Substitutions in a minibinder against an NlpC/P60 family protein

The target is an NlpC/P60 family protein from an Actinomycetes bacterium.

Target sequence: MRRPLIAVVLACLFSPAAQARVAPPPAPKRRPARLAHRVVAFAKHQLGVRYRWGGISRRTGFDCSGLVYAAYRSIGRKVPHSTWGQMALGVRVRFPRLRPGDLVFTNGGGHVVLVVSRRAAIQAPHTGARVSYVSLRSLRGEMVAARRLLR

Starting binder sequence: MTVEEFKRFFKEQRKEFRKAYKELRKEGLGGRKFFRILKKGFRDNQKEQRKHMKDFIKEERKKR

Computed backbone of the complex, before any changes:
């Protein structure tokens, strides 16, 4: 076969066709998507960090809304350290239209996760656990709200 | 986190919940059932947070 397993990763990240052939995007219209990817990148860097009730930093650990607080702070956006305060921000999003950077609220509004792709979110789940991925499909029946803060 | 910080946390949580409730009603989101679920979720979450506070105080006493 023409490509080793390493090439599969390179094809996903460094595909010349996807990167080289794209016409320059209209720069101002794409700023919210770039900010959303920065929020997601921040959250991915926190994978494995300990859950800590009341936590808002890598050093102390995160709780669920604390991870969101820190991720949005990383792009200069202040949000309250509270699922309830975060739920009141931005605009409503329906489940099929979830995008990276969106917030999904579960457990009656007491829990929040940060969407990182069409299929996955990152969360700080509970005491004894660490920042980790969670399937959006697994949350679909528990979702009480979803909000988009960047627009 | 001190006991005073916990007390402030609970007051701030109630304030943020009221704000969220008002904003979601203004947007016309959900019906009576949705807001009933949200109120229940808030009460349950407050219960869990108070349990964490009790556990925290218990742990602080062990450090003497």
């Amino acid at each position: 076969m023409r490509r080793p397993l390493i090439a599969v990763v390179l094809a996903c990240l460094f595909s010349p066709a996807a990167q080289a052939r794209v016409a320059p995007p209209p720069a101002p219209k794409r700023r919210p998507a770039r900010l959303a990817h920065r929020v997601v990148a921040f959250a991915k860097h926190q994978l494995g960090v300990r859950y800590r009730w009341g936590g808002i930093s890598r050093r102390t650990g995160f709780d669920c809304s604390g991870l969101v607080y820190a991720a949005y702070r990383s792009i200069g956006r202040k949000v309250p350290h509270s699922t309830w305060g975060q739920m009141a921000l931005g605009v409503r999003v329906r489940f099929p239209r979830l995008r990276p950077g969106d917030l999904v609220f579960t457990n009656g509004g007491g829990h929040v996760v940060l969407v990182v792709s069409r299929r996955a979110a990152i969360q700080a789940p509970h005491t004894g656990a660490r920042v980790s991925y969670v399937s959006l499909r697994s949350l679909r029946g528990e979702m009480v709200a979803a909000r988009r803060l960047l627009r | 986190m001190t006991v005073e910080e916990f007390k402030r946390f609970f007051k701030e949580q109630r304030k943020e919940f009221r704000k969220a409730y008002k904003e979601l009603r203004k947007e016309g989101l959900g019906g009576r059932k949705f807001f009933r679920i949200l109120k229940k979720g808030f009460r349950d979450n407050q219960k869990e947070q108070r349990k964490h506070m009790k556990d925290f105080i218990k742990e602080e006493r062990k450090k003497r």

All structures and outcomes here are computed predictions, and none has been tested by experiment.

The first design changes the starting binder, which is the reference until something outperforms it. Binder F6 rests against the target's W53, while binder G41 only grazes the target's W84 and G108. How would predicted binding shift if the binder took on F6S/G41Q? It would likely weaken sharply. No reliable bound structure emerges. Losing an aromatic contact or crowding the space beside glycine could each be responsible.

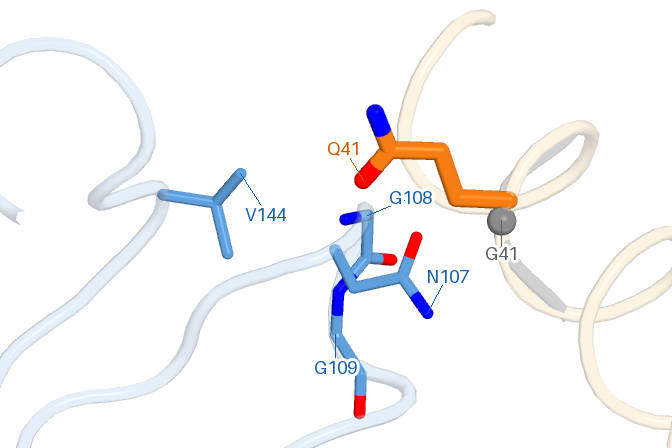
G41Q overlaid on the reference pose near target N107, G108, G109 and V144, with the old side chain gray, the new one orange and target residues blue. Throughout, dashed lines are the polar contacts of just the one model drawn; the description keeps to bonds found in a majority of the models.

L38, in the binder's second helix, lies against the target's M87. Say we engineer L38A into the binder: is a gain, a loss or no real change in binding expected? A large loss, with no dependable placement on the target. Alanine is probably too short to preserve leucine's hydrophobic contact with the methionine.

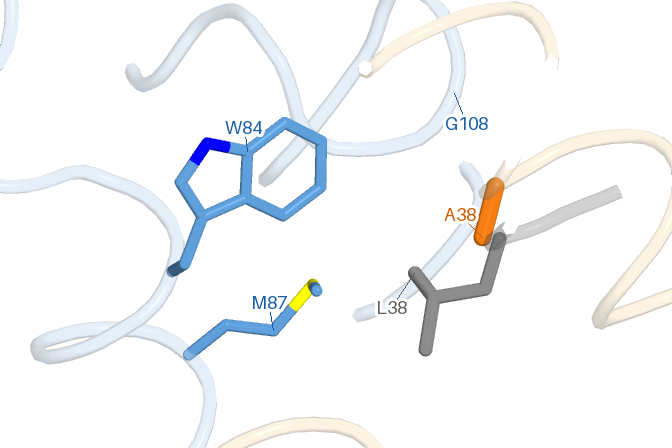
L38A beside target W84, M87 and G108.

Binder I37 brushes the target's G108 and V144, and binder F42 sits against the target's W84. Is the I37V/F42Y variant predicted to bind more strongly? No, it appears comparable, and the reference stays. Both new residues keep the old partners, although binder N45 loses contact with the target's W84. Tyrosine presumably serves because it retains the aromatic ring, while a marginal contact can tolerate the smaller valine.

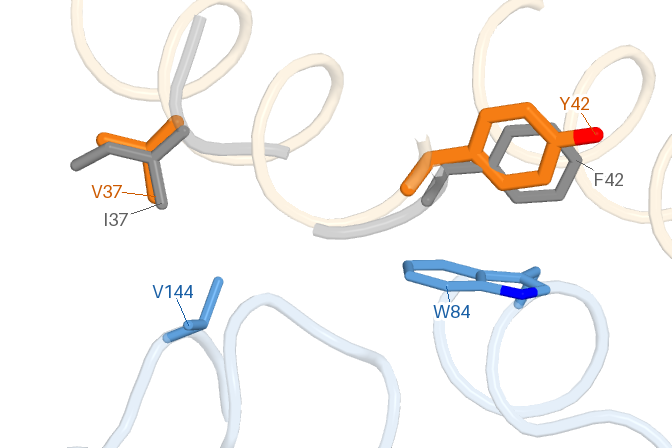
I37V/F42Y with target W84 and V144.

L29, in the binder's loop, leans on the target's R92, and binder L38 meets the target's M87. Is L29I/L38K predicted to be a poorer binder than the reference? Yes, a far poorer one, without a trustworthy bound arrangement. A charged lysine probably suits this hydrophobic spot badly, which agrees with the cost of L38A, though L29I may contribute.

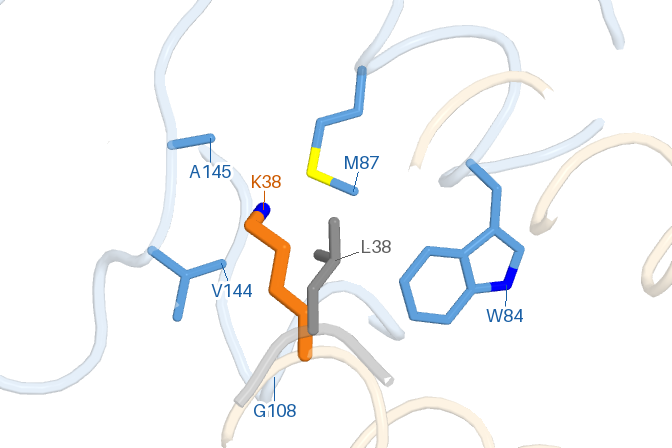
L38K among target W84, M87, G108, V144 and A145.

The ring of binder F42 contacts the target's W84. How would F42I change the binder's modelled engagement with the target? It weakens engagement greatly, leaving the binder's position uncertain. Isoleucine is hydrophobic but branched and has no flat face. Since tyrosine is tolerated here, the tryptophan seems to need an aromatic partner.

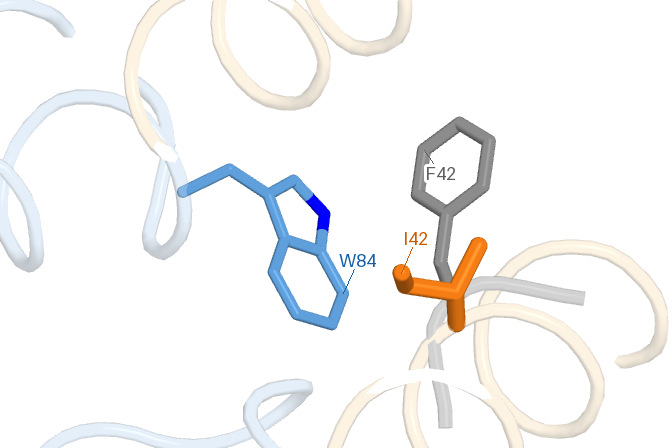
F42I overlaid on the reference pose, next to target W84.

Binder E16 lies against the target's S82 and G85, and binder E27 forms a salt bridge with the target's R147. How would predicted binding shift with E16N/E27Q? It would probably not shift, so neither substitution is kept. N16 retains the serine contact, Q27 hydrogen-bonds to the arginine, and binder Q13 gains a hydrogen bond to the target's S82. Neutral polar contacts apparently can stand in for these charges.

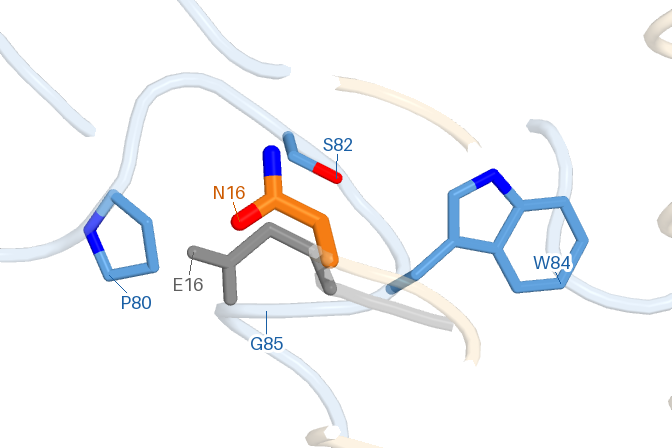
E16N near target P80, S82, W84 and G85.

Binder E16 touches the target's S82 and G85, while binder G41 skims the target's W84 and G108. Say we introduce E16L/G41N: gain, loss or no real change in computed binding? A large loss. The complex is too uncertain to read contacts from. Leucine may suit the polar serine poorly, or asparagine may crowd the interface. Both designs that enlarge G41 fare badly, but neither isolates that change.

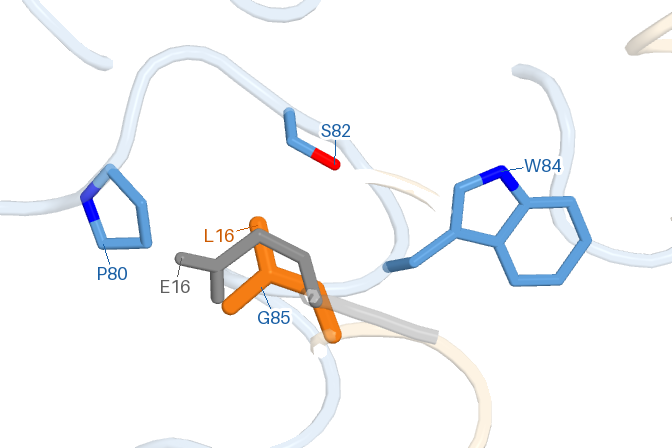
E16L near target P80, S82, W84 and G85.

Binder F17 and F42 reach the target's W84 from different helices. Is the F17I/F42A variant predicted to bind more strongly? No, it appears to bind far more weakly, and no convincing complex forms. The likely cause is that the tryptophan loses both aromatic partners, although the share of each substitution is unknown.

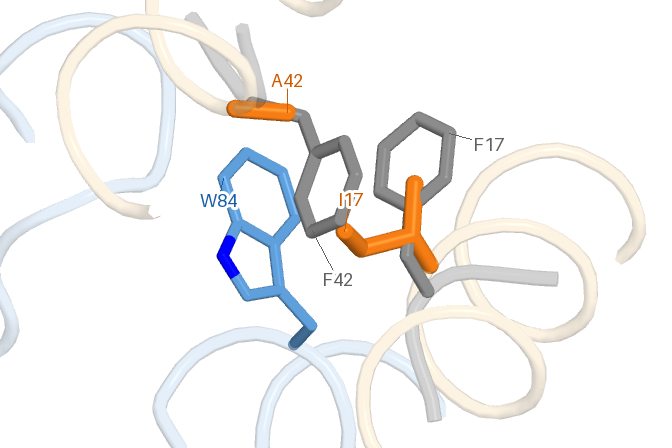
F17I/F42A around target W84.

A20, in the binder's first helix, also sits against the target's W84. Is A20V expected to be a poorer binder than the reference? Yes, a much poorer one, with no well-defined bound position. Valine adds branched bulk near the backbone and favors helices less than alanine does. The size of the loss suggests a tight fit with little room to spare.

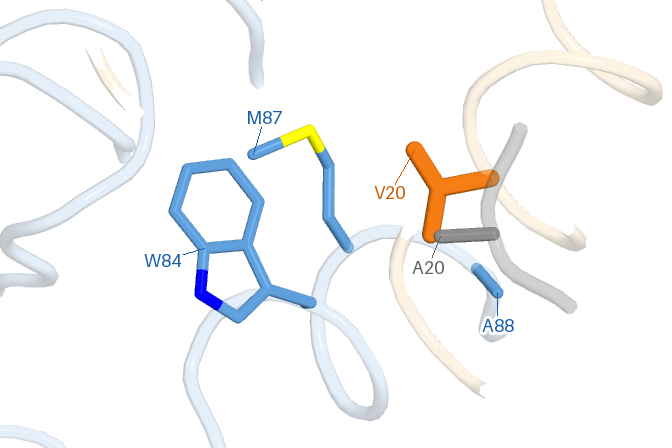
A20V beside target W84, M87 and A88.

Binder E23 makes only glancing contact with the target's A88. How would E23R change the binder's predicted engagement? It strengthens engagement greatly, and this design becomes the reference. R23 hydrogen-bonds to the backbone of the target's A88 and G90, and binder N45 gains a hydrogen bond to the target's W84. Arginine is long and can donate hydrogen bonds to backbone carbonyls, which glutamate cannot. That benefit seems to outweigh placing a positive charge near the target's R147.

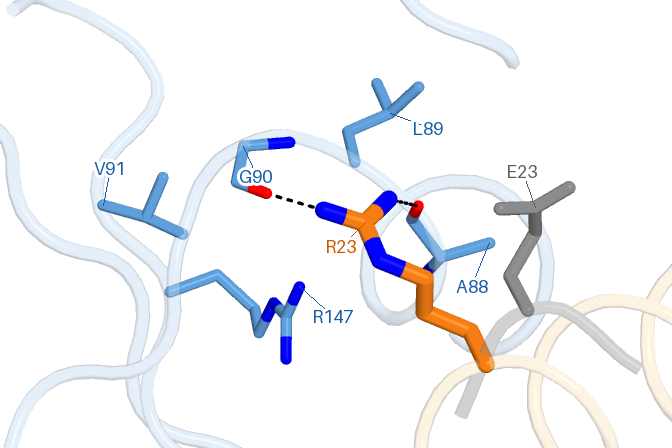
E23R with target A88, L89, G90, V91 and R147.

In the new reference, binder E16 rests on the target's W84 and G85. How would predicted binding shift if the binder took on E16R? It would likely weaken. R16 keeps both contacts and adds the target's S82, to which binder Q13 also gains a hydrogen bond. These contacts do not explain the loss.

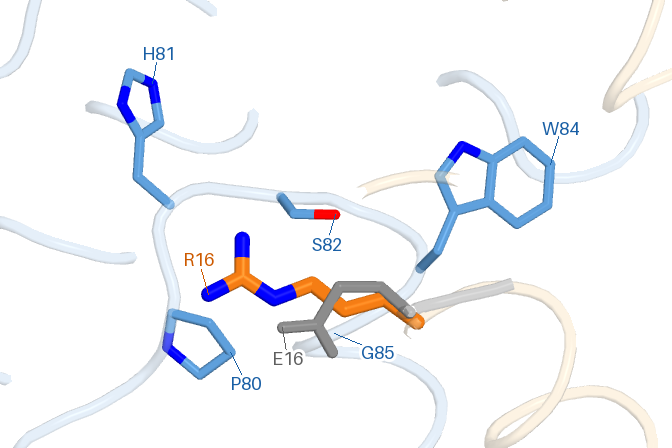
E16R near target P80, H81, S82, W84 and G85.

Binder L24 presses against the target's M87. Say we build in L24M: is a gain, a loss or no real change in binding predicted? No real change, so leucine stays. M24 keeps the same partner, and binder A20 picks up the target's A88. A flexible hydrophobic side chain of similar size seems to do the same job.

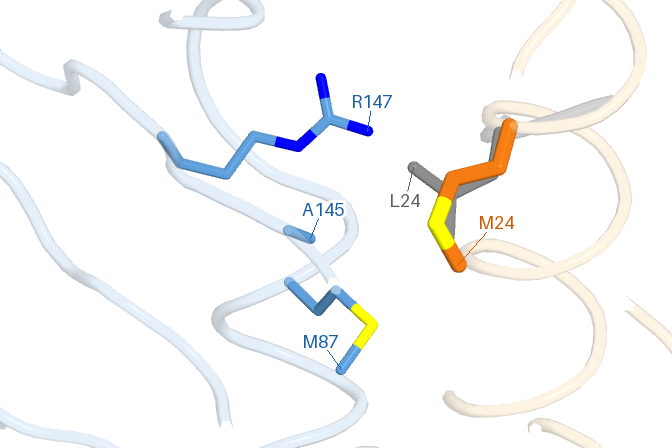
L24M beside target M87, A145 and R147.

Binder F17 is one of the rings against the target's W84. Is the F17L variant predicted to bind more strongly? No, it appears to bind much more weakly. L17 still touches the tryptophan, but binder N45 and M53 lose their contacts with the target's G110 and W53, respectively, while binder F6 and Q13 gain contacts with the target's W53 and S82. Leucine probably cannot replace the broad aromatic face, and the binder may settle differently as a result.

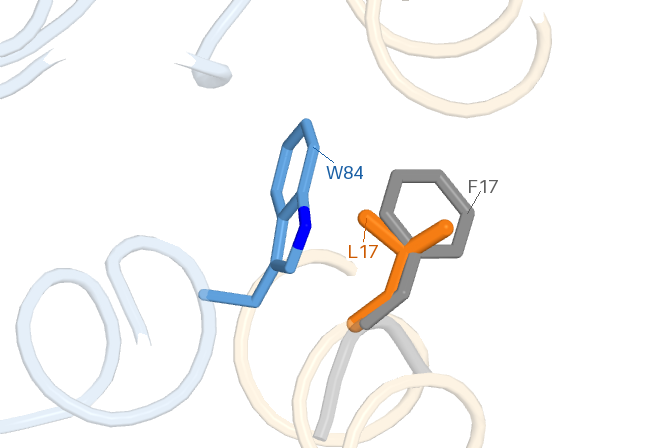
F17L next to target W84.

Binder F42 contacts the target's W84, and binder Q49 hydrogen-bonds to the target's W53. Is F42W/Q49I modelled as a poorer binder than the reference? Yes, a poorer binder. Both new residues touch the old partners, but I49 cannot make the hydrogen bond. Binder E16 loses its contact with the target's W84, binder N45 its hydrogen bond to that residue, and binder A20 its contact with the target's M87, while new contacts form at the target's H81 and S82. The larger ring, the missing polar group or both may be responsible.

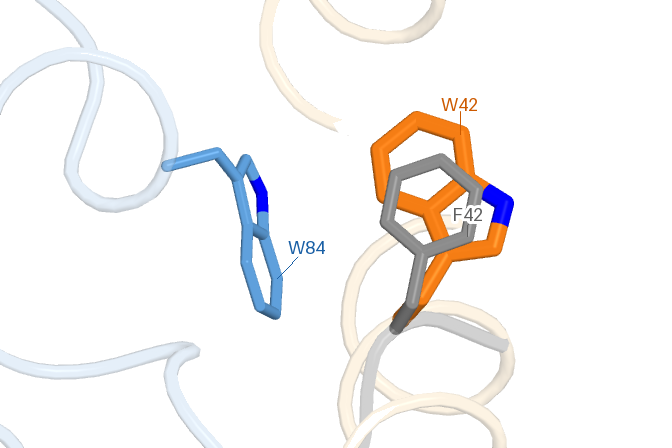
F42W next to target W84.

Binder N45 hydrogen-bonds to the target's W84 and lies against both it and the target's G110, while binder F56 has no consistent contact. How would N45D/F56Q change computed engagement? It strengthens engagement, and both substitutions join E23R in the reference. D45 keeps the same contacts, Q56 reaches the target's W53, and binder A20 and L38 gain contacts with the target's A88 and W84, respectively. Aspartate may accept the tryptophan's hydrogen bond better, and glutamine may suit the interface edge, but neither can be credited alone.

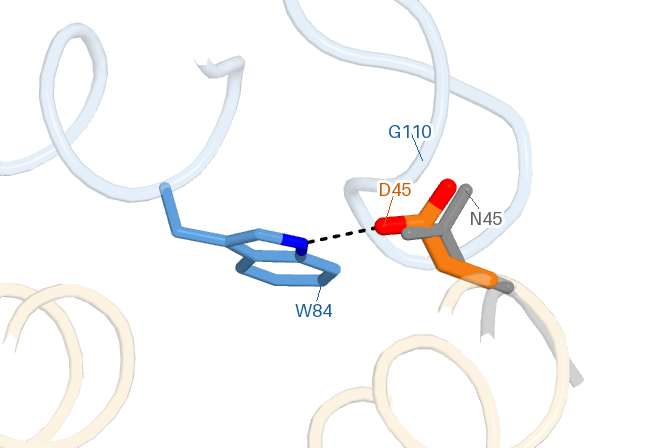
N45D with target W84 and G110.

Binder E16 now hydrogen-bonds to the target's S82 and touches its W84 and G85, while binder F34 rests on the target's V144. How would predicted binding shift with E16H/F34I? It would likely weaken a great deal. H16 contacts the target's P80, S82, W84 and G85 without the hydrogen bond, and I34 has no lasting contact. Binder A20 trades the target's M87 and A88 for W84, and binder L29 leaves the target's R92. Losing either the hydrogen bond or phenylalanine's reach could account for the drop.

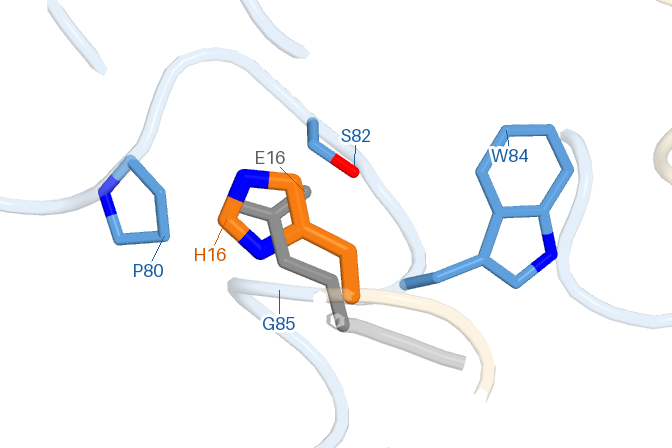
E16H near target P80, S82, W84 and G85.

Binder E27 pairs with the target's R147 in a salt bridge. Say we engineer in E27D: gain, loss or no real change in expected binding? No real change, and glutamate is retained. The shorter aspartate still makes the salt bridge. Together with the earlier glutamine, this suggests that several polar partners can satisfy the arginine.

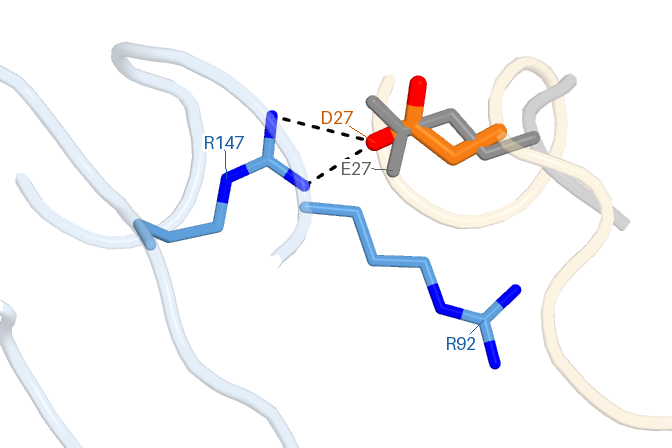
E27D with target R92 and R147.

Binder F42 still sits against the target's W84. Is F42Y, now on its own, predicted to bind more strongly? No, it appears comparable, and the reference stands. Y42 keeps the contact, and its hydroxyl makes no evident new one. The shared six-membered ring is probably what matters.

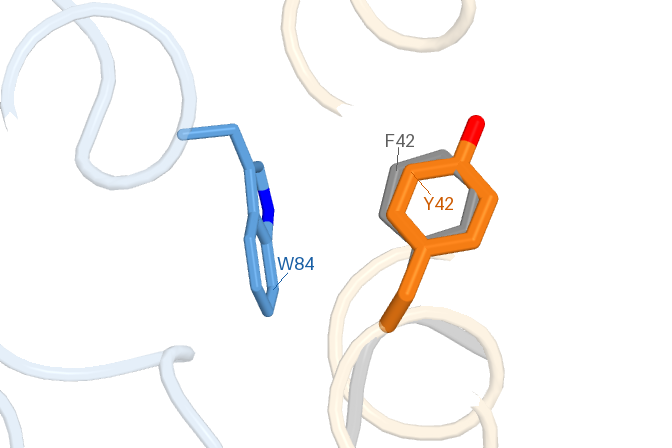
F42Y next to target W84.

Binder R23 hydrogen-bonds to the backbone of the target's A88 and G90, and binder D45 hydrogen-bonds to the target's W84 while touching its G110. Is R23F/D45E predicted to be a poorer binder than the reference? Yes, a far poorer one. F23 merely rests on the target's A88, and E45 hardly engages its W84 and G110. Phenylalanine's side chain cannot make the backbone hydrogen bonds, and glutamate may be too long for its site, so both plausibly contribute.

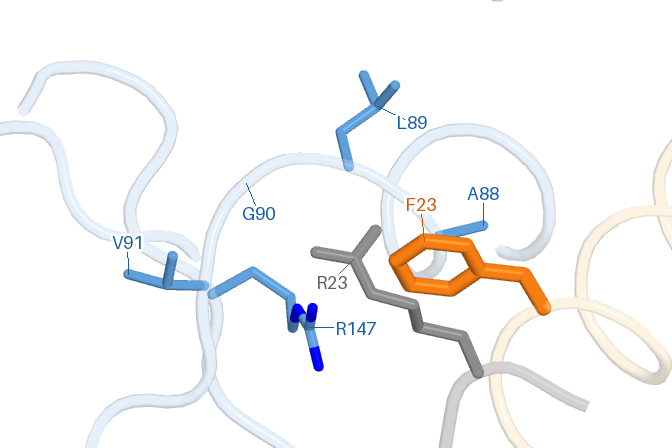
R23F with target A88, L89, G90, V91 and R147.

The best design overall is E23R/N45D/F56Q, which is predicted to bind far better than the starting binder.

Final binder sequence: MTVEEFKRFFKEQRKEFRKAYKRLRKEGLGGRKFFRILKKGFRDDQKEQRKHMKDQIKEERKKR

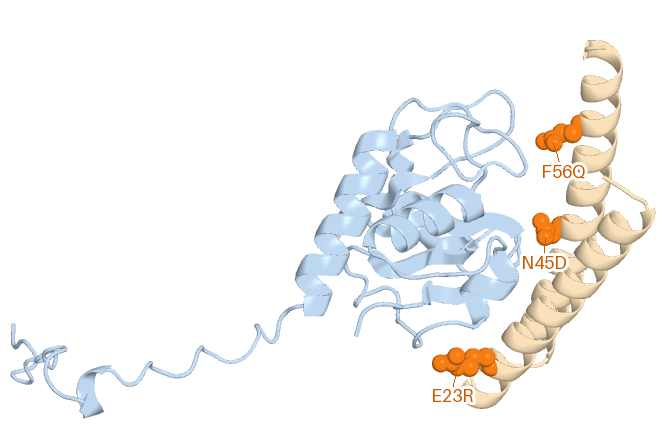
The whole final complex, with the target pale blue, the binder pale orange and the side chains of E23R/N45D/F56Q as orange spheres.

The predictions favor a binder that surrounds the target's W84, using phenylalanine at binder position 17, phenylalanine or tyrosine at 42, leucine at 38 and a short hydrogen-bond acceptor at 45. Against the target's M87, they favor a small alanine at binder position 20 and leucine or methionine at 24. The clearest gain comes from arginine at binder position 23, which reaches the backbone of the target's A88 and G90. Binder position 27 accepts glutamate, aspartate or glutamine opposite the target's R147, and position 16 accepts glutamate or asparagine near the target's S82. Binder F34 on the target's V144 and binder Q56 on its W53 belong to the best design, though neither position is tested alone.

In the binder, the predictions disfavor aliphatic replacements at 17 or 42, extra bulk at 20, alanine at 38 and arginine at 16. With less certainty, because the substitutions come in pairs, they also disfavor lysine at 38, enlarging G41, tryptophan at 42, leucine or histidine at 16, and giving up the hydrogen bonds at 23 and 45.